# Editing a minibinder against a flavodoxin-like domain-containing protein from leotiomyceta

Target sequence: MPFPKPYKLITISTDPERASRMVRKIAEDVKDRYIIIHCVNAARIDEVESLVSLYRPDILVCASMWSSDQSAEIKRIARTAVPGLRCYVVPQGMQAERGSEATTEHVKNQLPKIIDGDLGLK

Starting binder: SKLATKLVKKLIKFHEKQKGGGKVVAVLLLVMVLEELYDASEKGKKDFDSKDLKKILKKVFKQFKKEYPGFDDEFKKIKKKFLKEAEKVLDE

Backbone model:
Amino acid sequence: MPFPKPYKLITISTDPERASRMVRKIAEDVKDRYIIIHCVNAARIDEVESLVSLYRPDILVCASMWSSDQSAEIKRIARTAVPGLRCYVVPQGMQAERGSEATTEHVKNQLPKIIDGDLGLK
Amino acid sequence: SKLATKLVKKLIKFHEKQKGGGKVVAVLLLVMVLEELYDASEKGKKDFDSKDLKKILKKVFKQFKKEYPGFDDEFKKIKKKFLKEAEKVLDE
Repeated sequence: MPFPKPYKLITISTDPERASRMVRKIAEDVKDRYIIIHCVNAARIDEVESLVSLYRPDILVCASMWSSDQSAEIKRIARTAVPGLRCYVVPQGMQAERGSEATTEHVKNQLPKIIDGDLGLK
Repeated sequence: SKLATKLVKKLIKFHEKQKGGGKVVAVLLLVMVLEELYDASEKGKKDFDSKDLKKILKKVFKQFKKEYPGFDDEFKKIKKKFLKEAEKVLDE
């Protein structure tokens, strides 16, 4: 059985510990299909360019506290630094309304479409 | 490969414990090891023994110094710890 392909993932979240717990849970749950490495969390938009340039991730997950204008800016900055970067924006307010467990399950369920489909390219 | 999987699990745990500049180096080294394992597997290698994995570690360390010379101080610190964790799996 071939060794699975690793995917570098970064999060953009004002709560780095919650982001870390989310990614750790997802990585454990999907380890039979994907190796997900949580490289870093950017807590502010002004950190995005340098962190994306340094780690050159495969996947960016923008957490749910950002407005549509902010998440659009995060995507533009990140994709300028790494063209073709797959970005997923968690719907605004999901963490606040549904909690961490539901948000984690949501992102996990989107992951195949982000990686293998077109979802992360939008 | 059971041995490669054990090594990867140990190194993933190691990187999760690092902070600051040490985290940066640990993450980059982990990803480089994973990419070498993936590349070798794609070329048909089915198993990785201790010698194979030690060769990959040596290659990754050499490549890191070449690609990231600005991290040399943190690299020296993390390399020592990274190897210590790897040795728990590789019999030394």

The structures and effects on binding below are computed predictions, and none has been tested experimentally.

## Step 1: V to A at position 27, L to A at 34, L to K at 37, Y to W at 38

This variant was predicted to bind far less strongly than the starting design, which remained the reference. In the binder's second helix, L34 had reached target F3, P6, I35 and I37, whereas alanine kept only P6. A27 lost target C39, W38 lost target P4, and binder S41 lost its hydrogen bond to the target F3 backbone. K37 still met target F3, but brought charge to a nonpolar contact. These changes probably added up.

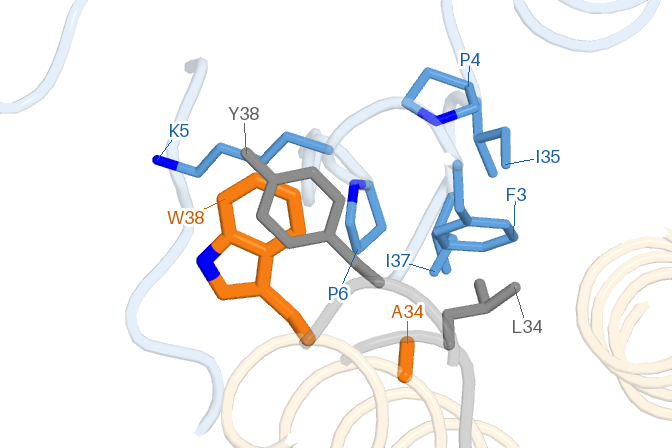
Y to W at 38 and L to A at 34 near target F3, P6, I35 and I37, with old side chains gray, new ones orange and target residues blue. Each close-up shows one of several predicted models, with close polar atoms joined by dashes; the discussion ignores those that don't recur across predictions.

## Step 2: V to K at position 8, L to F at 37, Y to F at 38, S to L at 41

With these edits, predicted affinity held, and the reference stayed. Binder K8 and F37 still touched target F3, and binder F38 lay along target P4, K5 and P6 just as tyrosine had, suggesting the hydroxyl was dispensable. L41 gave up serine's hydrogen bond but stayed against target P2 and F3.

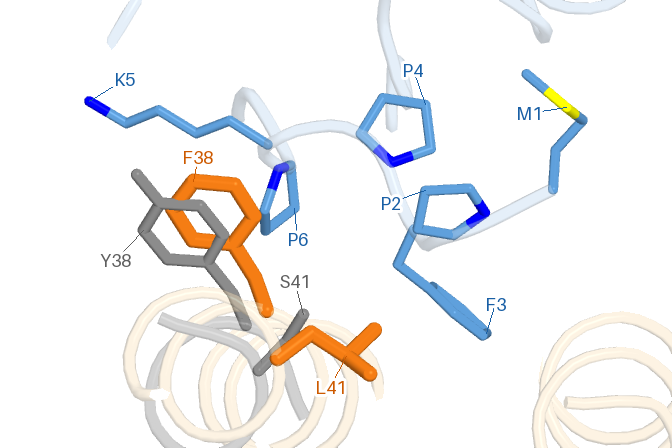
Y to F at 38 and S to L at 41 beside target M1 through P6.

## Step 3: H to Y at position 15, V to F at 27, V to L at 31, Y to V at 38

This set was strongly unfavorable for predicted binding. Y15 gained a hydrogen bond to the target C39 backbone, and F27 reached target K8. However, L31 only grazed that lysine, V38 hardly reached the target's N-terminal loop, and binder L28 lost target Y55. The new contacts apparently could not pay for the old ones.

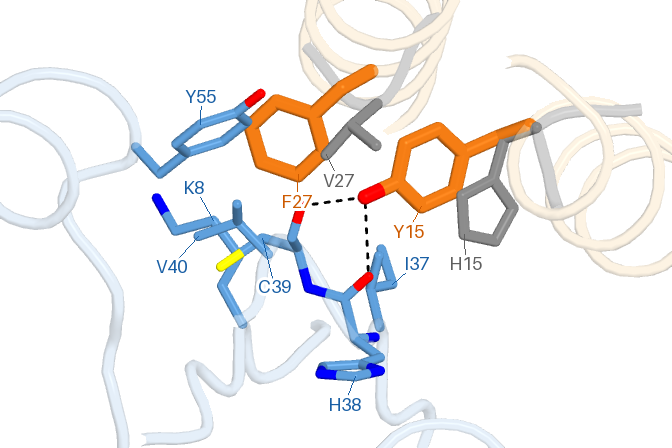
V to F at 27 and H to Y at 15 near target K8, H38, C39 and Y55.

## Step 4: T to F at position 5, V to I at 24

Edited this way, the binder was expected to bind about as strongly, so neither edit was kept. In the first helix, T5 had no steady partner, while phenylalanine reached target F3 and P4 without a clear payoff. I24, like valine, only brushed target L54 and Y55.

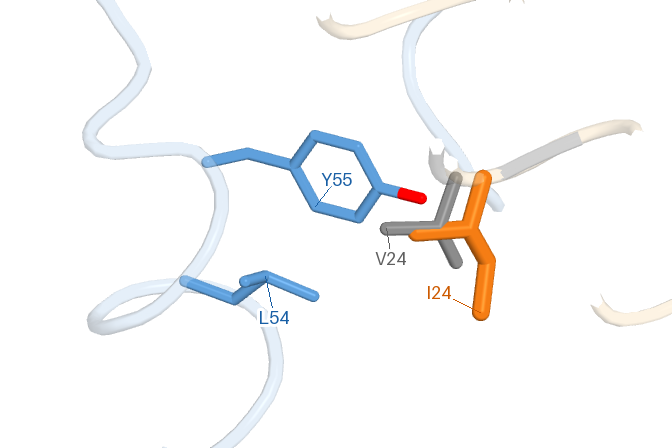
V to I at 24 beside target L54 and Y55.

## Step 5: H to S at position 15, L to F at 37

Modelled binding roughly matched the reference, which stayed. Serine gave up histidine's faint contact with target H38, and F37 took over leucine's contact with target F3. An aromatic ring offered no evident advantage there.

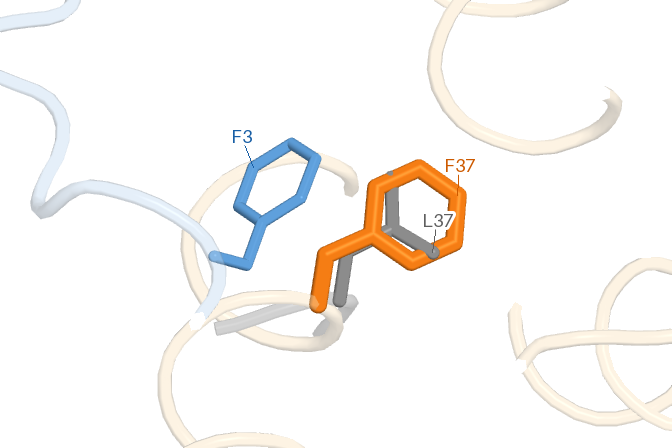
L to F at 37 beside target F3.

## Step 6: T to F at position 5, L to A at 34, Y to W at 38, S to Y at 41

With these edits in, predicted affinity rose, and the variant became the reference. F5 met target P4 and I35, W38 spanned target F3 through P6, and Y41 covered target P2 and F3. Rings suit this proline-rich loop because they offer broad nonpolar faces. Binder V8 also gained target I35, and binder H15 hydrogen-bonded to the target H38 backbone.

A34 again kept only target P6. Both A34 and W38 had appeared in step 1, so their value seemed to depend on their neighbors, and no single edit could take the credit.

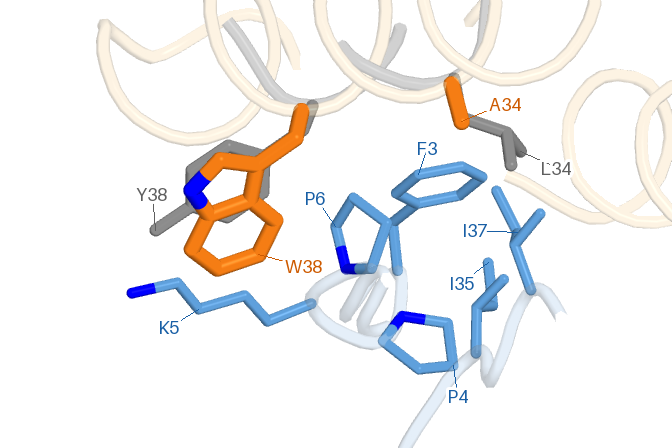
Y to W at 38 and L to A at 34 near target F3 through P6, I35 and I37.

## Step 7: V to I at position 27, L to K at 28

This pair was highly unfavorable for computed binding. I27 kept valine's partners, target C39 and Y55. K28 left target Y55 for L54, hydrogen-bonding to its backbone. That bond was probably a poor substitute for leucine against the tyrosine ring, though the extra bulk at 27 may also have mattered.

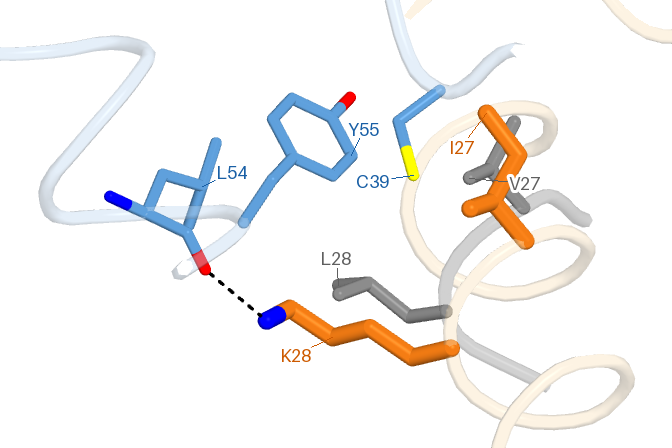
V to I at 27 and L to K at 28 near target C39, L54 and Y55.

## Step 8: L to M at position 28, E to W at 35, L to W at 37, W to M at 38

The resulting binder was expected to bind much less strongly. W35 traded a salt bridge with target K8 for contact with P6, and M38 lost target P4. M28 and W37 kept their partners, but binder A4 and V8 came off target F3, perhaps displaced by the bulkier W37.

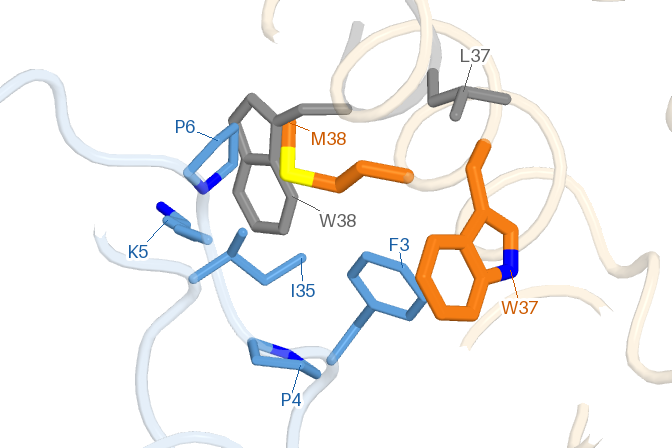
W to M at 38 and L to W at 37 near target F3 through P6 and I35.

## Step 9: K to M at position 9, V to T at 27

This variant was predicted to bind more strongly and became the reference. Binder K9 had sat close to target K31, a like charge. Methionine removed that pairing and settled against target I35, while binder F5 gained target K31. T27, about the size of valine, kept target C39 and Y55. Relieved repulsion and added nonpolar contact were plausible reasons, although the edits were not separated.

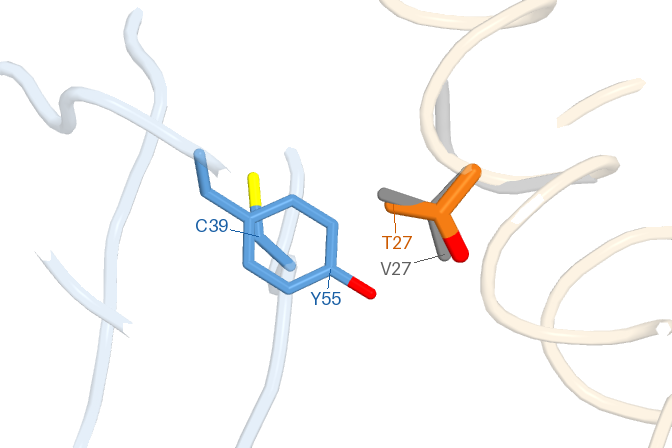
V to T at 27 beside target C39 and Y55.

## Step 10: S to T at position 1, I to V at 12, L to F at 30, Y to A at 41

With these substitutions, predicted affinity fell. A41 lost target P2 and scarcely reached F3, T1 left target F3, and V12 had no steady partner. F30 kept target I37, but binder M9 lost target I35. Thinner coverage of the target's loop and strand probably contributed.

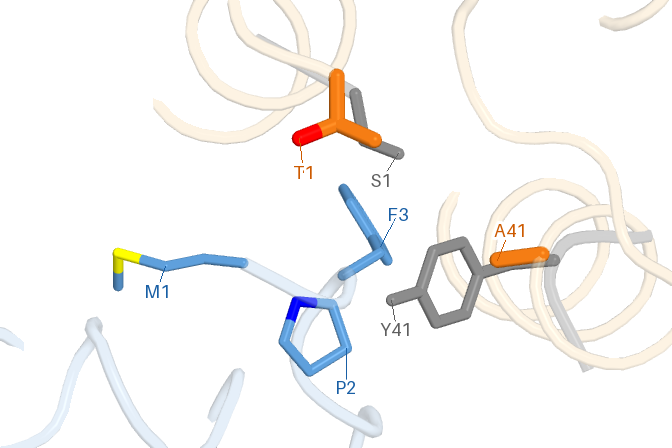
S to T at 1 and Y to A at 41 near target M1, P2 and F3.

## Step 11: H to Q at position 15, L to I at 37

These edits were about neutral for predicted binding and were not kept. Q15 grazed target H38 as histidine had, and isoleucine preserved the contact with target F3, as one might expect from a similar nonpolar side chain.

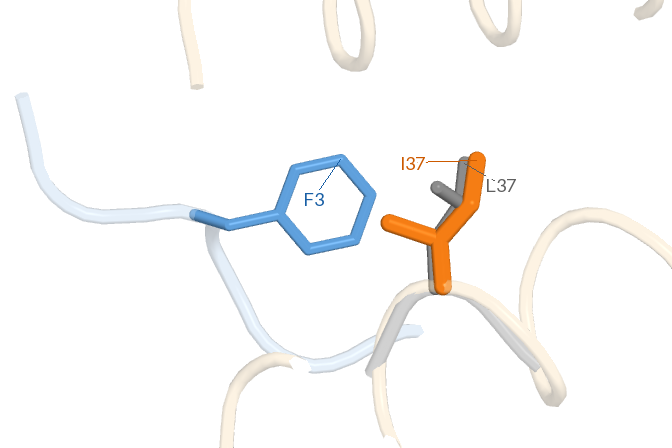
L to I at 37 beside target F3.

## Step 12: A to R at position 4, F to D at 5, V to G at 8, E to L at 16

So edited, the binder was expected to bind far more weakly. R4 still touched target F3, but D5 lost target P4, K31 and I35, and G8 lost target F3 and I35. L16 could not retain glutamate's salt bridge with target R24. Much of the first helix's grip was gone, and glycine may also have destabilized that helix.

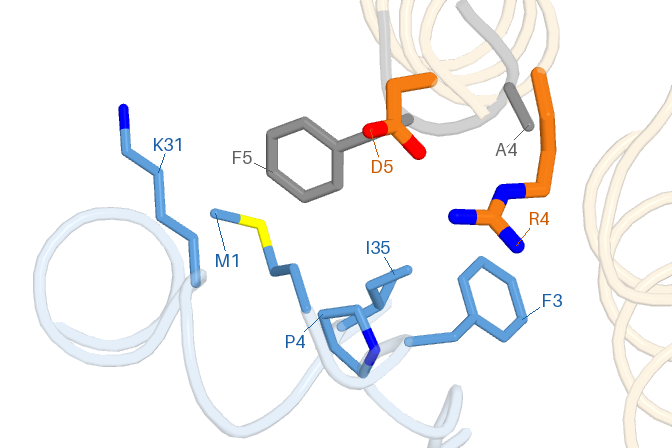
F to D at 5 and A to R at 4 near target F3, P4, K31 and I35.

## Step 13: F to I at position 5, L to I at 30, E to D at 35, Y to D at 41

Modelled binding was weaker than the reference's. I5 touched target F3 and P4 but lost K31 and I35, and I30 hardly reached target I37. The shorter D35 lost the salt bridge to target K8. D41 gained a hydrogen bond to the target F3 backbone, apparently too little to compensate.

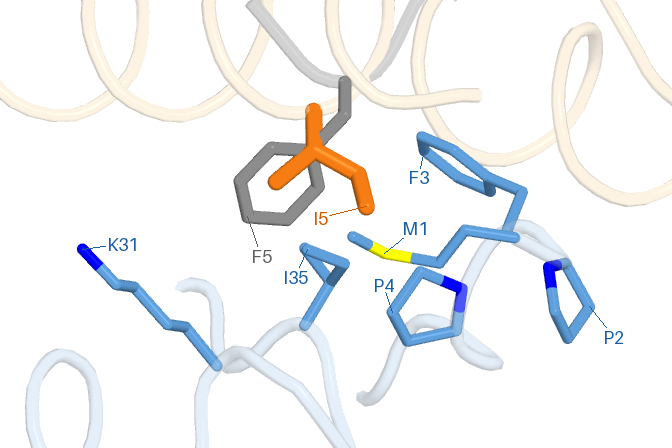
F to I at 5 near target F3, P4, K31 and I35.

## Step 14: H to Q at position 15, W to Y at 38, K to M at 54, E to K at 67

Predicted affinity held with these edits, leaving the reference unchanged. Y38 covered target F3 through P6 as tryptophan had, so either ring seemed adequate. Q15 remained marginal, and positions 54 and 67, in the binder's third helix, had no steady target contact before or after.

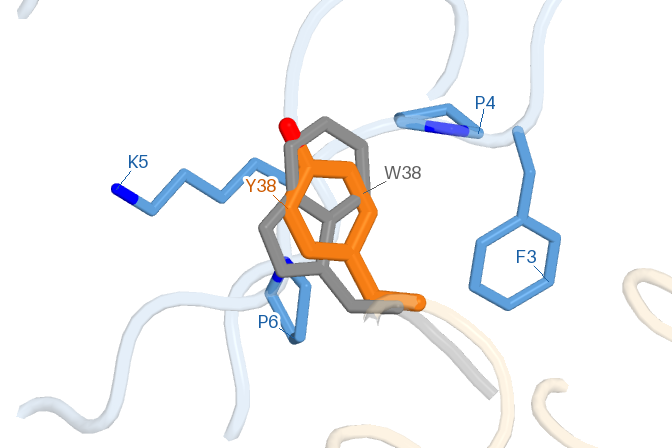
W to Y at 38 along target F3 through P6.

## Step 15: A to W at position 4, T to V at 27, L to M at 37, W to E at 38

This combination was very unfavorable for predicted binding. E38 kept target F3 and K5 but lost both flanking prolines, which offer a carboxylate little. W4 reached target P4 and I35, while binder F5 lost target P4 and K31, suggesting competition for space. V27 and M37 kept their partners.

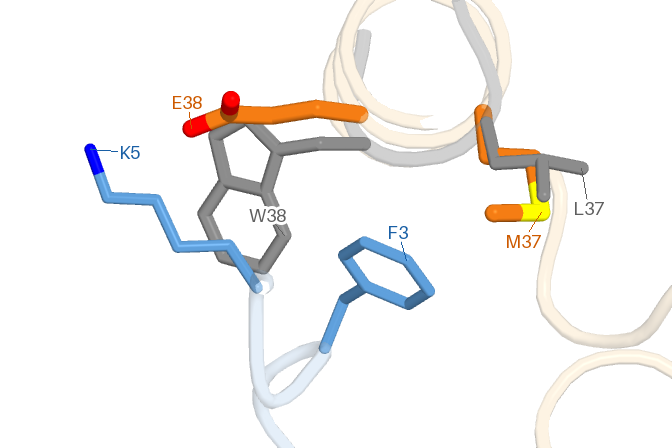
W to E at 38 and L to M at 37 near target F3 and K5, with the old binder overlaid on the new pose.

## Step 16: A to W at position 4, T to W at 27

With both tryptophans, the binder was expected to bind much less strongly. Each had a wider reach: W4 added target P4 and I35, and W27 added target K8 and I37. Yet binder S1 and V8 lost target F3, and binder F5 lost target P4. The added bulk probably disturbed the existing fit.

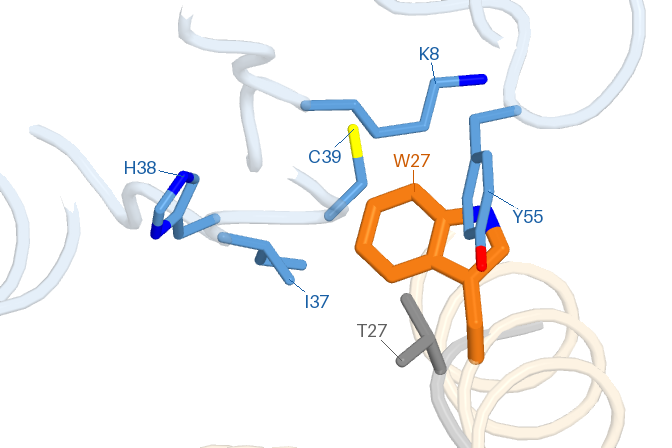
T to W at 27 near target K8, I37, C39 and Y55.

## Step 17: S to A at position 1, I to V at 12, L to E at 28, Y to F at 41

This variant was predicted to bind far less strongly than the reference. E28 lost target Y55 and found no steady replacement, plausibly because a charged group suited that ring poorly. F41 lost target P2, A1 left target F3, and V12 lost isoleucine's faint contacts, so the cost could have been shared.

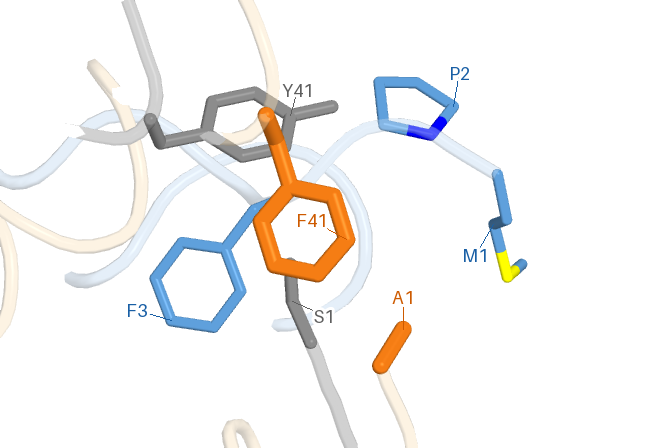
Y to F at 41 and S to A at 1 near target M1, P2 and F3.

## Step 18: F to M at position 5, L to Q at 30

With this pair, computed affinity dropped. M5 kept target I35 but lost P4 and K31, and binder M9 came off target I35. Q30 still touched target I37, though with a polar amide. Both edits probably weakened the nonpolar fit.

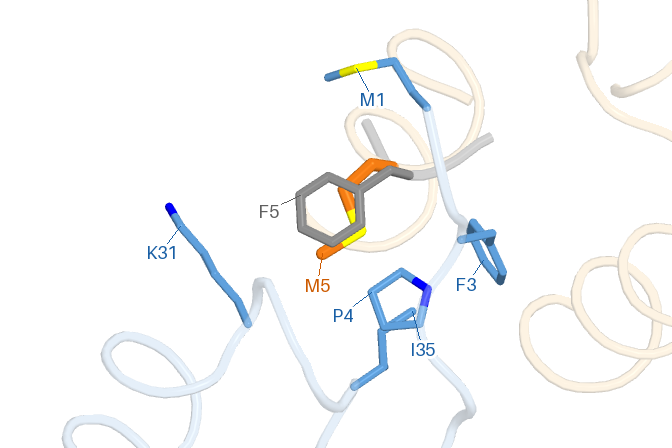
F to M at 5 near target F3, P4, K31 and I35.

## Step 19: F to V at position 5, L to M at 28, L to E at 30, Y to L at 41

These edits were markedly unfavorable for predicted binding. V5 touched only target F3, and binder V8 and M9 both lost target I35. M28 shifted from target Y55 to L54, and E30 set a charge against target I37. L41 kept tyrosine's partners. A new backbone hydrogen bond between binder S1 and target P2 evidently did not offset the losses.

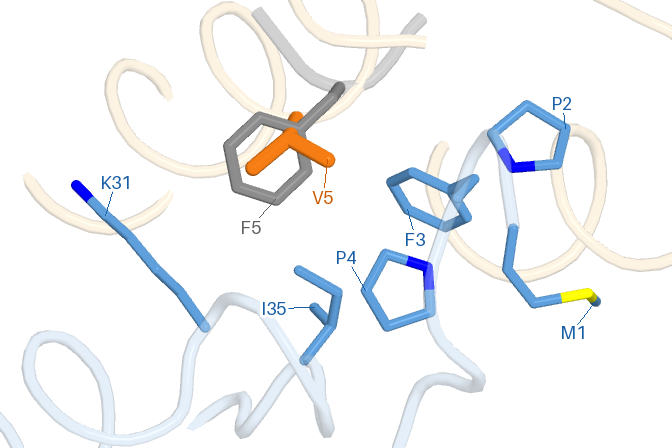
F to V at 5 near target F3, P4, K31 and I35.

## The resulting design

The best design came from step 9 and carried the edits of steps 6 and 9. It was predicted to bind more strongly than the start, with a confidently modelled interface.

Final binder: SKLAFKLVMKLIKFHEKQKGGGKVVATLLLVMVAEELWDAYEKGKKDFDSKDLKKILKKVFKQFKKEYPGFDDEFKKIKKKFLKEAEKVLDE

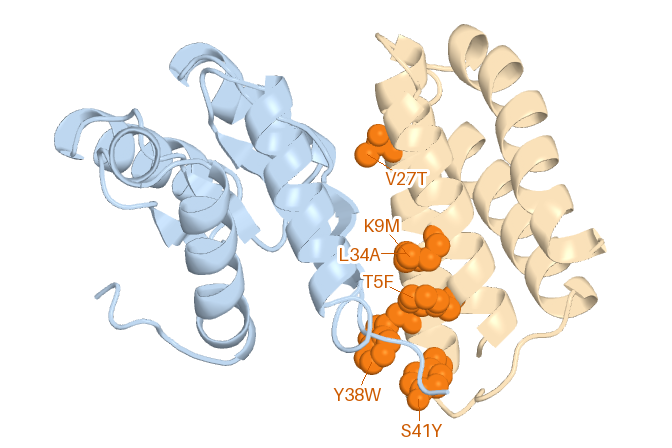
The whole final complex, with the target pale blue, the binder pale orange and side chains that differ from the start as orange spheres.

## What this target wants

The predictions favored nonpolar coverage of target P2 through P6, I35, I37 and Y55. Because edits came in groups, the preferences at individual positions were inferences.

Against the target's N-terminal loop, the favored binder had an aromatic ring at 38, tyrosine at 41, and leucine, isoleucine or phenylalanine at 37, with alanine accepted at 34 in that setting. Binder F5, V8 and M9 covered target I35, while L30 and V31 met target I37. Near target Y55, the predictions favored a compact residue such as threonine at 27 and leucine at 28. Binder E16 and E35 supplied salt bridges to target R24 and K8, while position 15 accepted serine or glutamine.

The predictions argued against bulk at binder positions 4 and 27, nonaromatic residues at 38, replacing F5, L28 or L30, and positive charge near target K31. An extra hydrogen bond or contact generally did not rescue a design that had lost its nonpolar fit.